The target is a polymerase beta nucleotidyltransferase domain-containing protein from Enterobacterales.

Target sequence: MKVADNKDIPLPGSVEIQPEFWLVIEDVVSRLTLSFHEIIHSIYVYGSVAEGRAKTGKSDLDMTIIFRQKLAQTTTEQLAKIHAELERNNSTVSKIDFDCGFLEEVLSQDNILSWGYWLKHHCRCVYGEDLSQYFQPFKPSRAIAVAVNGDFQQVLSRLITQMKMSSDVIKKQQLLCSAARKLIRSTNILRNEQDDEWPDSLNEHRNWFIARYPSLEKDIDDLMAIGTGGRGNLDDYEKRLITFASWLNAEFLRY

Starting nanobody, numbered sequentially along the chain: EVQLVESGGGLVQPGGSLRLSCAASGFTVLLFNMYWVRQAPGKGLEWVSEIKKLTTTTKYADSVEGRFTISRDNAKNTLYLQMNSLRPEDTAVYYCAKSGPFSPFSGGSIDSRGQGTLVTVSS

Predicted structure:
């Protein structure tokens, strides 16, 4: 009889944020708190800046802002104006992205696998009280895999539509690469509930998939070639992605 | 509860114009990426246009660029699609759609959509 493992999904690292991006974070926090001090609960950073690997002028600044309550329309319009000012004043980043939530929804039982997982495993608090401390680290589960990657057919459809509508071959290749990477990560939705591993890299996802579906090794390796920038016929790649996504959906529905 | 209600579809001749509306409730449209997508008879969903949260930045499928304009009225919490120079290929059910709350997970996917409004372009 298998005993459940106590392994937790890794927390965000504490890698040093690059000094020039930290200056941008400080400008954003200062501007937001000047205008919204009494209604902001906490502010977080995620993505390449949070991971210490941002590239000047190319990387986005991705932030999550939690308000104490739902924003009034006029306050939301003020936020949009401040956002535009911050983007104009901070050329270090290519864009500034704000994900906005409020305490009641963030702490809602219905949002544990969305907001709770997000704050605990992807966000680093840079202002206010860190809400992630109210959530235990999450354990590997099919429910989380589905919450993160269950949208793979919608994402694939959008990327293929964008690829077909582009005239730029390089952009088409990038879109197919992104689609392949999404599908490879989405195979995690087929996990057994007792599995205690949480694959992170594409290779980890591939190896974990092959251990369960050895007859599909060629199929996943074709996706790996696309996802790592392999050259080839774009129509063939599209067909392989669609075929694999259809299989993945059908296999998941058997569970 | 999130609701999206599309209206403004109908029968129009080639070269004509229509303006679609999407009344939103249960969320603030300015805080989410908003999309127009369409589904022609017997086909899957096709992305048509996007307006980015907190900005006026817009993006269009190549097939509609220059003819269609997405816009947002924040005071009415309403999304619009102005469609000009309509072609028979534009015949579809048009849906407005909302992204999820987190850009990395749901930035490109549809979290919610309405029931749709039919646009028929024919002689």
């Amino acid at each position: 009889m298998k005993v459940a493992d106590n392994k937790d999904i890794p927390l965000p690292g504490s890698v040093e944020i690059q000094p020039e991006f930290w200056l941008v974070i400080e400008d954003v926090v200062s501007r937001l708190t000047l205008s919204f001090h009494e209604i902001i609960h906490s502010i977080y950073v995620y993505g390449s800046v949070a991971e210490g690997r941002a590239k000047t002028g190319k990387s986005d600044l991705d932030m999550t802002i939690i308000f104490r309550q739902k924003l009034a329309q006029t306050t939301t319009e003020q936020l949009a104006k401040i956002h535009a000012e911050l983007e104009r004043n901070n050329s270090t980043v290519s864009k500034i992205d704000f994900d906005c939530g409020f305490l009641e929804e963030v702490l809602s039982q219905d949002n544990i696998l969305s907001w709770g997982y997000w704050l605990k495993h992807h966000c680093r608090c840079v202002y206010g009280e860190d809400l992630s401390q109210y959530f235990q680290p999450f354990k590997p589960s099919r429910a989380i895999a589905v919450a993160v990657n269950g949208d793979f057919q919608q994402v694939l459809s959008r990327l293929i539509t964008q690829m077909k509508m582009s005239s730029d071959v390089i952009k088409k290749q990038q879109l197919l690469c992104s689609a392949a990477r999404k599908l490879i990560r989405s195979t995690n939705i087929l996990r057994n509930e007792q599995d205690d591993e949480w694959p992170d890299s594409l290779n980890e996802h591939r190896n974990w998939f092959i251990a369960r579906y050895p007859s599909l090794e060629k199929d996943i390796d074709d996706l790996m070639a696309i996802g790592t920038g392999g050259r080839g016929n774009l129509d063939d790649y599209e067909k392989r992605l669609i075929t694999f996504a259809s299989w993945l959906n059908a296999e998941f529905l058997r569970y | 509860e999130v609701q999206l209600v599309e209206s403004g579809g109908g029968l129009v001749q080639p070269g004509g114009s229509l303006r679609l509306s999407c009344a939103a409730s249960g969320f603030t449209v300015l805080l989410f990426n908003m999309y127009w997508v369409r589904q022609a008879p017997g086909k899957g969903l096709e992305w048509v246009s996007e307006i980015k949260k907190l900005t006026t930045t817009t993006k269009y499928a190549d097939s509609v660029e220059g003819r269609f304009t997405i816009s947002r009225d924040n005071a009415k919490n309403t999304l619009y699609l102005q469609m000009n120079s309509l072609r028979p290929e534009d015949t579809a059910v048009y849906y407005c759609a909302k992204s999820g709350p987190f850009s990395p997970f749901s930035g490109g996917s549809i979290d919610s959509r309405g029931q749709g409004t039919l646009v028929t372009v024919s002689s």

All structures and effects on binding described here are computed predictions, not measurements.

The first variant carries S109Y, in the binder's CDR3 loop. The model suggests that this mutation leaves affinity far lower than before. The serine rests against target D151 and hydrogen-bonds to it, whereas the tyrosine variant has no reliable placement on the target. A large ring may be unable to put its hydroxyl where serine does. The starting design remains the running best.

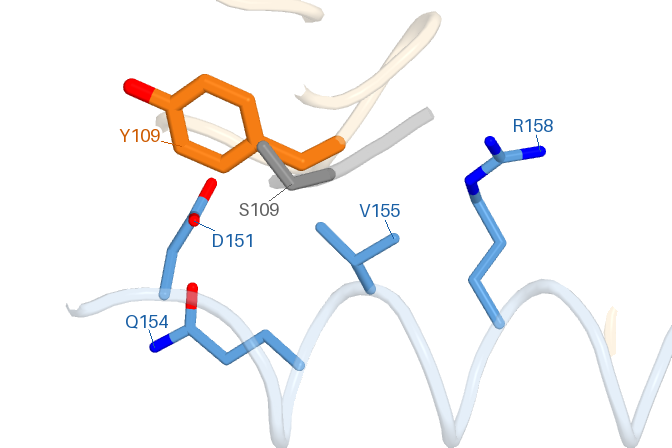
S109Y near target D151, Q154, V155 and R158, with the old side chain gray, the new one orange and the target's residues blue. The close-ups each come from a single predicted structure, whose polar contacts are dashed; the discussion ignores those that don't recur across predictions.

Next comes P104R, also in CDR3, and its predicted consequence for complex formation is a gain. Like the proline, the arginine lies against target Y46 and W118, although it brings a positive charge near target R53. Elsewhere, the backbone of binder G26 gains a hydrogen bond to target K70, binder N74 meets target E77, and binder F105 leaves target Y117. These mixed changes do not clearly explain the improvement. P104R is carried forward.

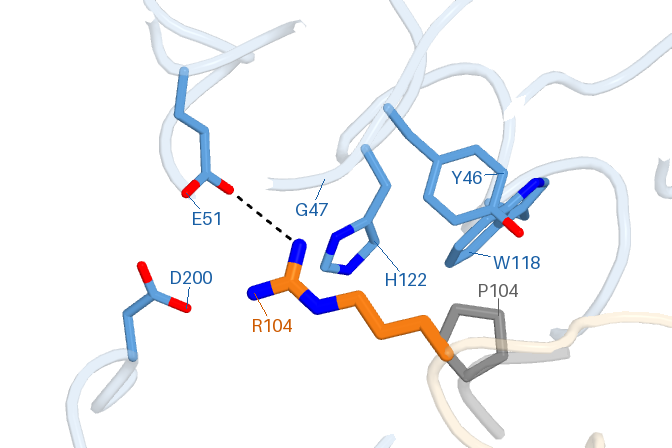
P104R among target residues including Y46, W118 and H122.

With L54V, in CDR2, the binder's predicted affinity falls steeply. The leucine nestles among target L79, A80, H83 and F98, a largely hydrophobic patch where a helix meets a strand. The valine variant yields no trustworthy complex. Valine is shorter and branches closer to the backbone, so it probably cannot fill the patch. L54 stays.

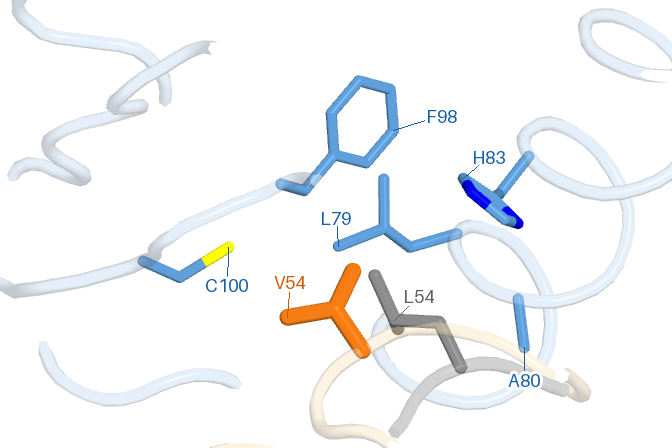
L54V beside target L79, A80, H83 and F98.

The model suggests that P101S, in CDR3, leaves binding much weaker than in the running best. The proline lies against target W115, and with serine the binder's position becomes uncertain. Proline offers a nonpolar ring and also restrains the backbone, so the loss could reflect poorer packing, a looser loop or both. P101 is kept.

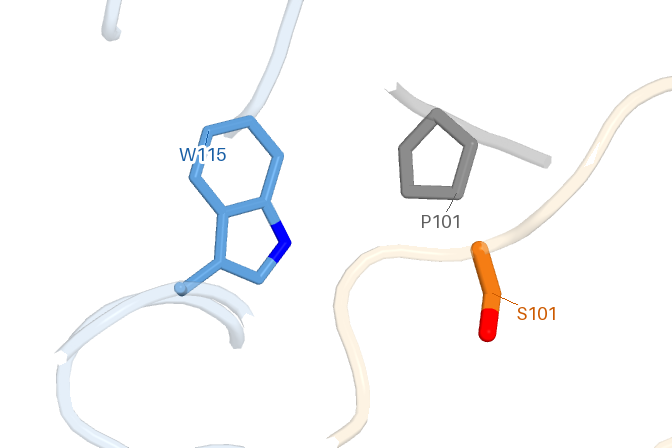
P101S next to target W115, with the variant laid onto the earlier design's pose.

For S103G, two residues along, the computed consequence for binding is a large loss. The serine hydrogen-bonds to target D97 and D99, and its backbone also bonds to D99. Glycine only grazes target Y46 and D99. Binder G26 also loses its bond to target K70, and binder E50 its salt bridge to target R158. The hydroxyl probably helps seat the loop on this acidic strand, and the running best retains it.

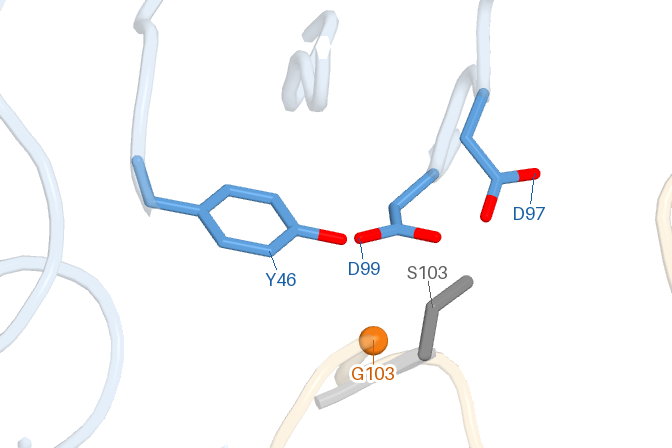
S103G with target Y46, D97 and D99.

With G26E, in CDR1, predicted affinity stays about where it was. The glycine backbone hydrogen-bonds to target K70, whereas the glutamate hardly touches that lysine. Opposite charges on nearby residues do not guarantee a salt bridge, and the backbone bond seems to be worth little. The mutation is not adopted.

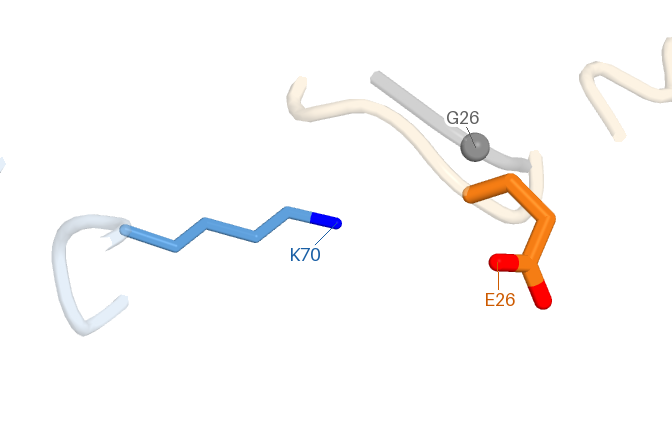
G26E beside target K70.

The model suggests that F102H, in CDR3, leaves affinity essentially unchanged. The phenylalanine presses against target S114, W115 and W118. Histidine stays against the tryptophans and adds hydrogen bonds to target D99, W118 and the S114 backbone, while the backbone of binder G107 bonds to target R158. However, the salt bridges from binder E50 to target R158 and binder K53 to target D99 disappear, as does the bond from binder S103's backbone to D99. Gains and losses may cancel, and F102 stays.

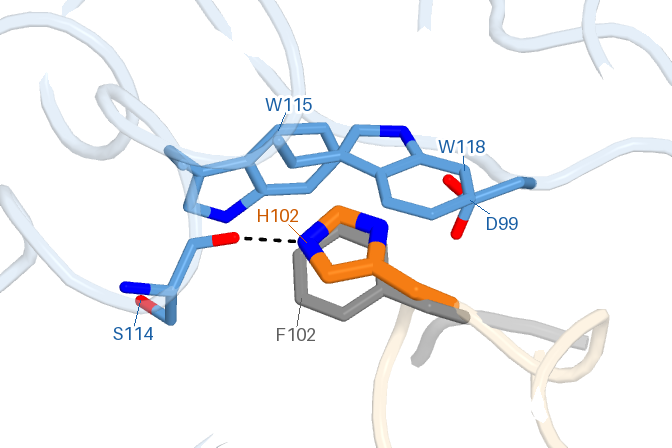
F102H among target D99, S114, W115 and W118.

For K53W, in CDR2, the predicted effect on complex formation is a severe loss. The lysine forms salt bridges with target D97 and D99 and hydrogen-bonds to the F98 backbone between them. The tryptophan variant cannot be placed with confidence. A bulky, neutral ring is probably a poor substitute for a flexible, positive side chain beside these carboxylates. The running best is unchanged.

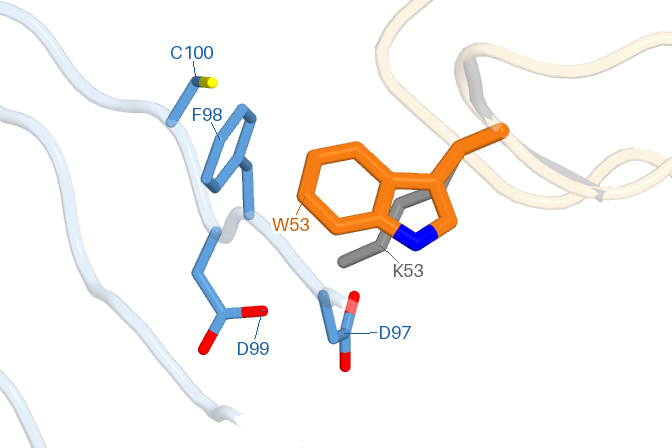
K53W near target D97, F98 and D99, with the variant laid onto the earlier design's pose.

With G108I, in CDR3, modelled affinity drops sharply. The glycine backbone hydrogen-bonds to target R158, but isoleucine makes no consistent contact with the target. The links from binder E50 to target R158 and binder G26 to target K70 also vanish. Glycine allows close approach and backbone shapes that a branched residue resists, and the loop may need that freedom. G108 is retained.

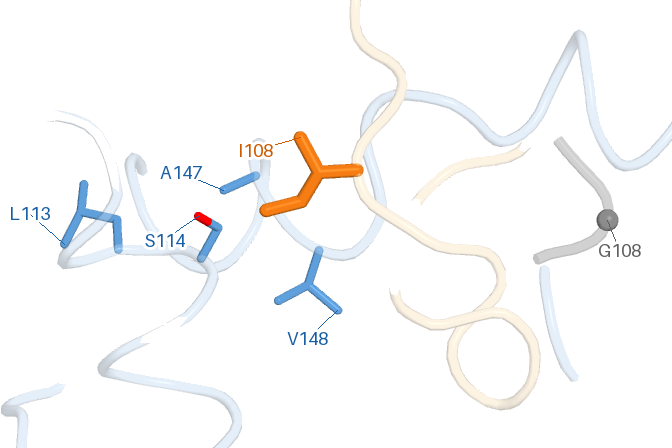
G108I with target L113, S114, A147 and V148, the old binder laid onto the new pose.

The model suggests that T28Q, in CDR1, leaves affinity higher than before. The threonine simply rests on target T76. Glutamine preserves that contact and adds hydrogen bonds to T76 and to the backbone of target L71, although binder G26 lets go of target K70. The longer side chain appears to carry its amide to partners that threonine cannot reach. T28Q joins P104R in the running best.

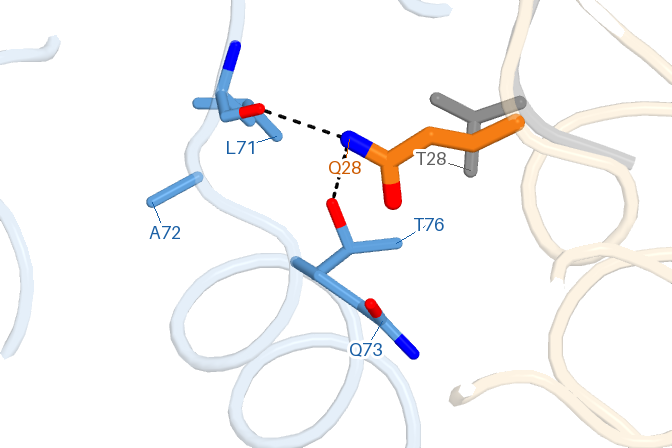
T28Q beside target L71, A72, Q73 and T76.

K53I returns to the CDR2 lysine, and its computed consequence for binding is a large loss. Here the lysine has a salt bridge to target D99 and a hydrogen bond to the target F98 backbone. Isoleucine merely brushes F98, and the backbone of binder S103 loses its bond to D99. Together with K53W, this suggests that the site needs lysine's charge and reach, which neither hydrophobic replacement reproduces. K53 stays.

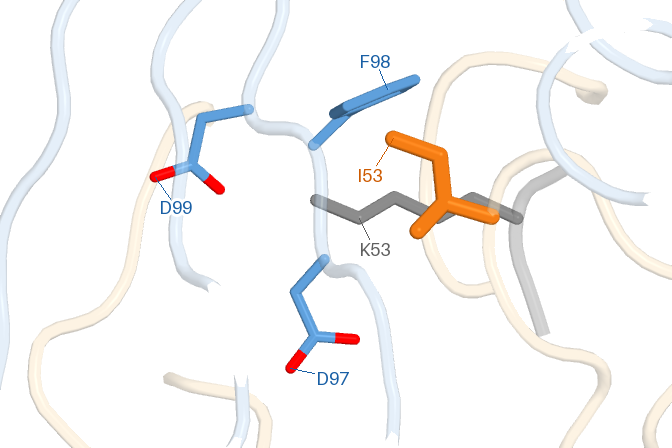
K53I with target D97, F98 and D99.

With L54V, now made in the running best that includes Q28, predicted affinity again falls a long way. The leucine's seat among target L79, A80, H83 and F98 gives way to a complex too uncertain to interpret. The added CDR1 hydrogen bonds apparently cannot make up for a shorter side chain here, and the mutation is dropped.

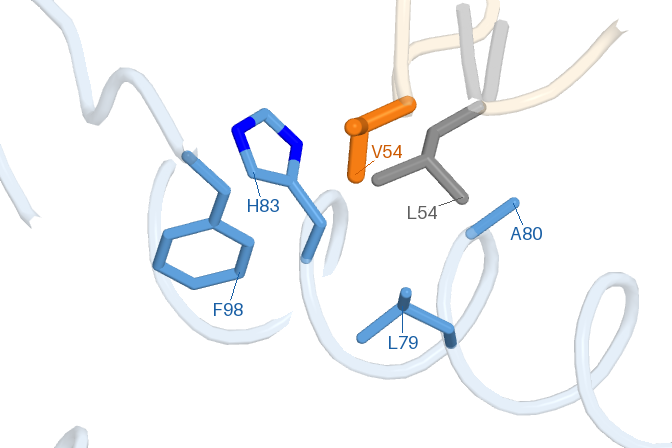
L54V in the Q28 background, with target L79, A80, H83 and F98.

The model suggests that L54F leaves affinity lower, though the loss is smaller than with valine. Phenylalanine touches the same target residues as leucine, but binder L30 parts from target E77 and the backbone of binder S103 no longer bonds to target D99. The ring may occupy the patch at the cost of shifting other parts of the binder. Shape seems to matter as well as hydrophobicity, and leucine remains.

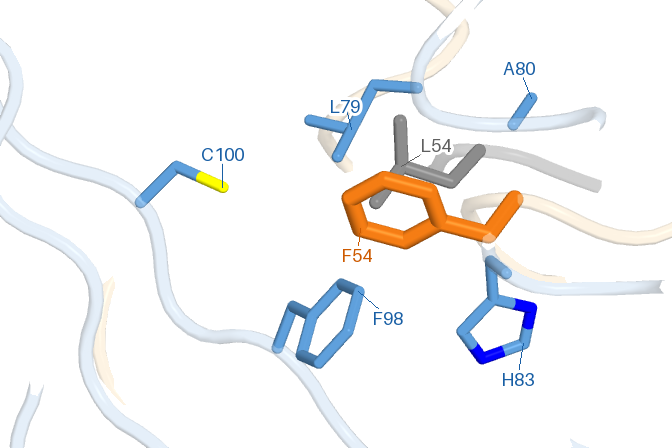
L54F among target L79, A80, H83, F98 and C100.

For R104Y, in CDR3, the prediction for complex formation is no real difference. The arginine lies against target Y46 and W118, while tyrosine keeps only the Y46 contact. This suggests that the earlier benefit of P104R does not depend on positive charge, and may instead come from a larger side chain or from releasing proline's backbone restraint. R104 stays in the running best.

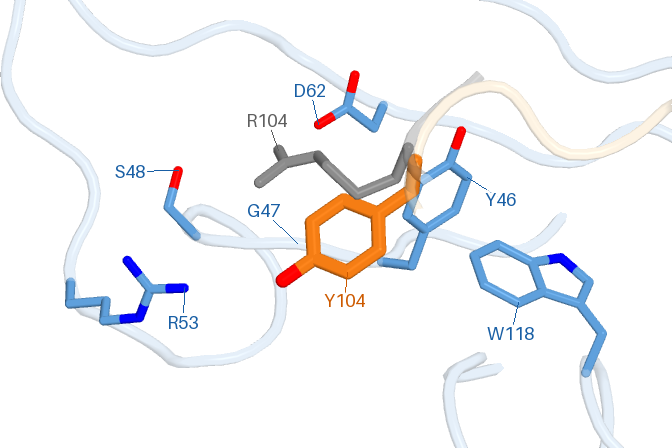
R104Y near target Y46, R53, D62 and W118.

With K52E, in CDR2, the binder's predicted affinity rises. The lysine forms a salt bridge with target D97 but also sits close to the like charge of target K95. Glutamate gives up D97 and pairs with K95 instead, while binder R104 comes away from target Y46. Turning a repulsion into an attraction probably accounts for the gain. K52E is carried forward with P104R and T28Q.

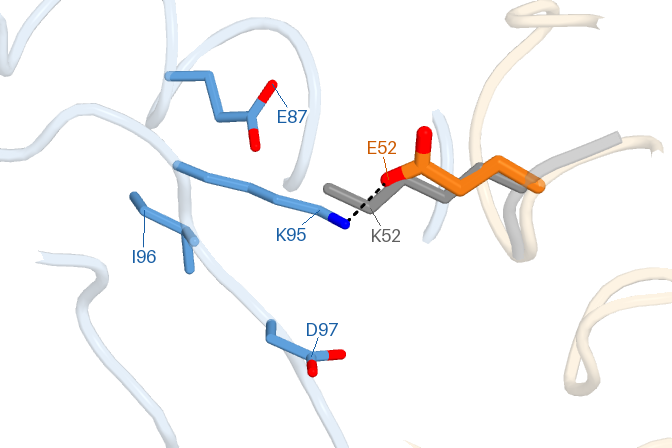
K52E beside target E87, K95, I96 and D97.

The model suggests that S109Y, made in this new running best, leaves affinity lower than before. This time the tyrosine has a defined position against target D151, but it lacks the serine's hydrogen bond to that residue. The backbone of binder I110 also loses its bond to target Q154. The penalty is milder than in the starting design, yet both results point to a preference for a small hydrogen-bonding side chain. S109 is kept.

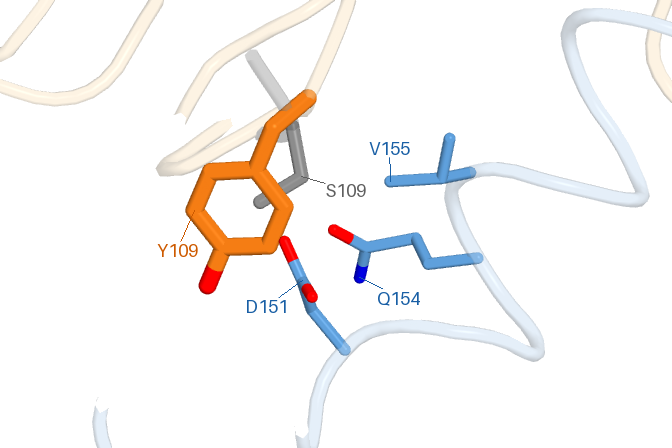
S109Y with target D151, Q154 and V155.

For L31K, in CDR1, the predicted consequence for binding is a heavy loss. The leucine sits against target T76 and C100, and the lysine variant settles into no dependable arrangement. A likely reason is the cost of burying a charge on a surface that offers it no acidic partner. The mutation is discarded.

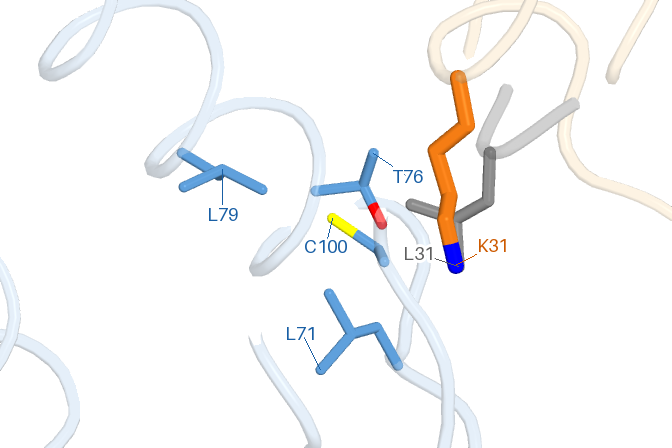
L31K near target L71, T76, L79 and C100.

The best design overall carries T28Q, K52E and P104R. It is predicted to bind far better than the starting nanobody, and its interface is modelled with confidence.

Final sequence: EVQLVESGGGLVQPGGSLRLSCAASGFQVLLFNMYWVRQAPGKGLEWVSEIEKLTTTTKYADSVEGRFTISRDNAKNTLYLQMNSLRPEDTAVYYCAKSGPFSRFSGGSIDSRGQGTLVTVSS

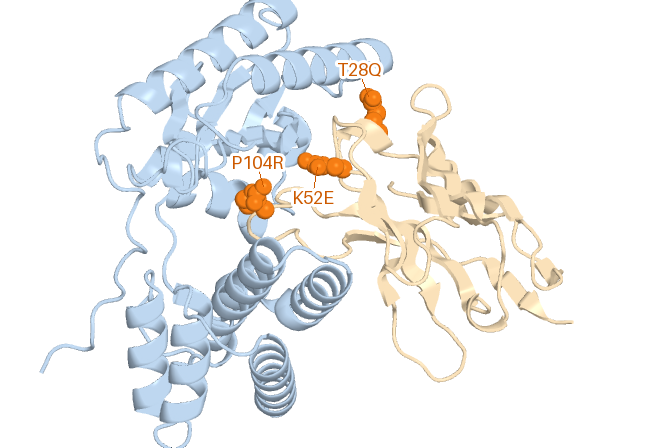
The whole final complex, with the target pale blue, the binder pale orange and the side chains that differ from the start as orange spheres.

The predictions favor a binder whose CDR2 matches the target strand from K95 to D99 residue by residue. That means an acid at binder position 52 facing target K95, a lysine at 53 for target D97, D99 and the F98 backbone, and a leucine at 54 for the patch formed by target L79, A80, H83 and F98. In CDR1, they favor a glutamine at 28 that reaches target L71 and T76, and a nonpolar leucine at 31 against target T76 and C100.

In CDR3, the favored binder keeps P101 against target W115 and aromatic rings at 102 and 105 around target W118, with histidine about as good as phenylalanine at 102 and position 105 untested. It also keeps G108 for its backbone bond to target R158 and S109 for its hydrogen bond to target D151. Serine is strongly preferred to glycine at 103, although its earlier bonds to the acidic strand are not evident in the final complex. Position 104 is more tolerant: arginine ends up paired with target D60, though near the like charge of target K95, and tyrosine does about as well in the earlier background where it is tried.

The changes to avoid in the binder, according to these predictions, are hydrophobic replacements at 53, a smaller or bulkier residue at 54, a positive charge at 31 or 52, loss of the proline at 101 or the serine at 103, and added bulk at 108 or 109.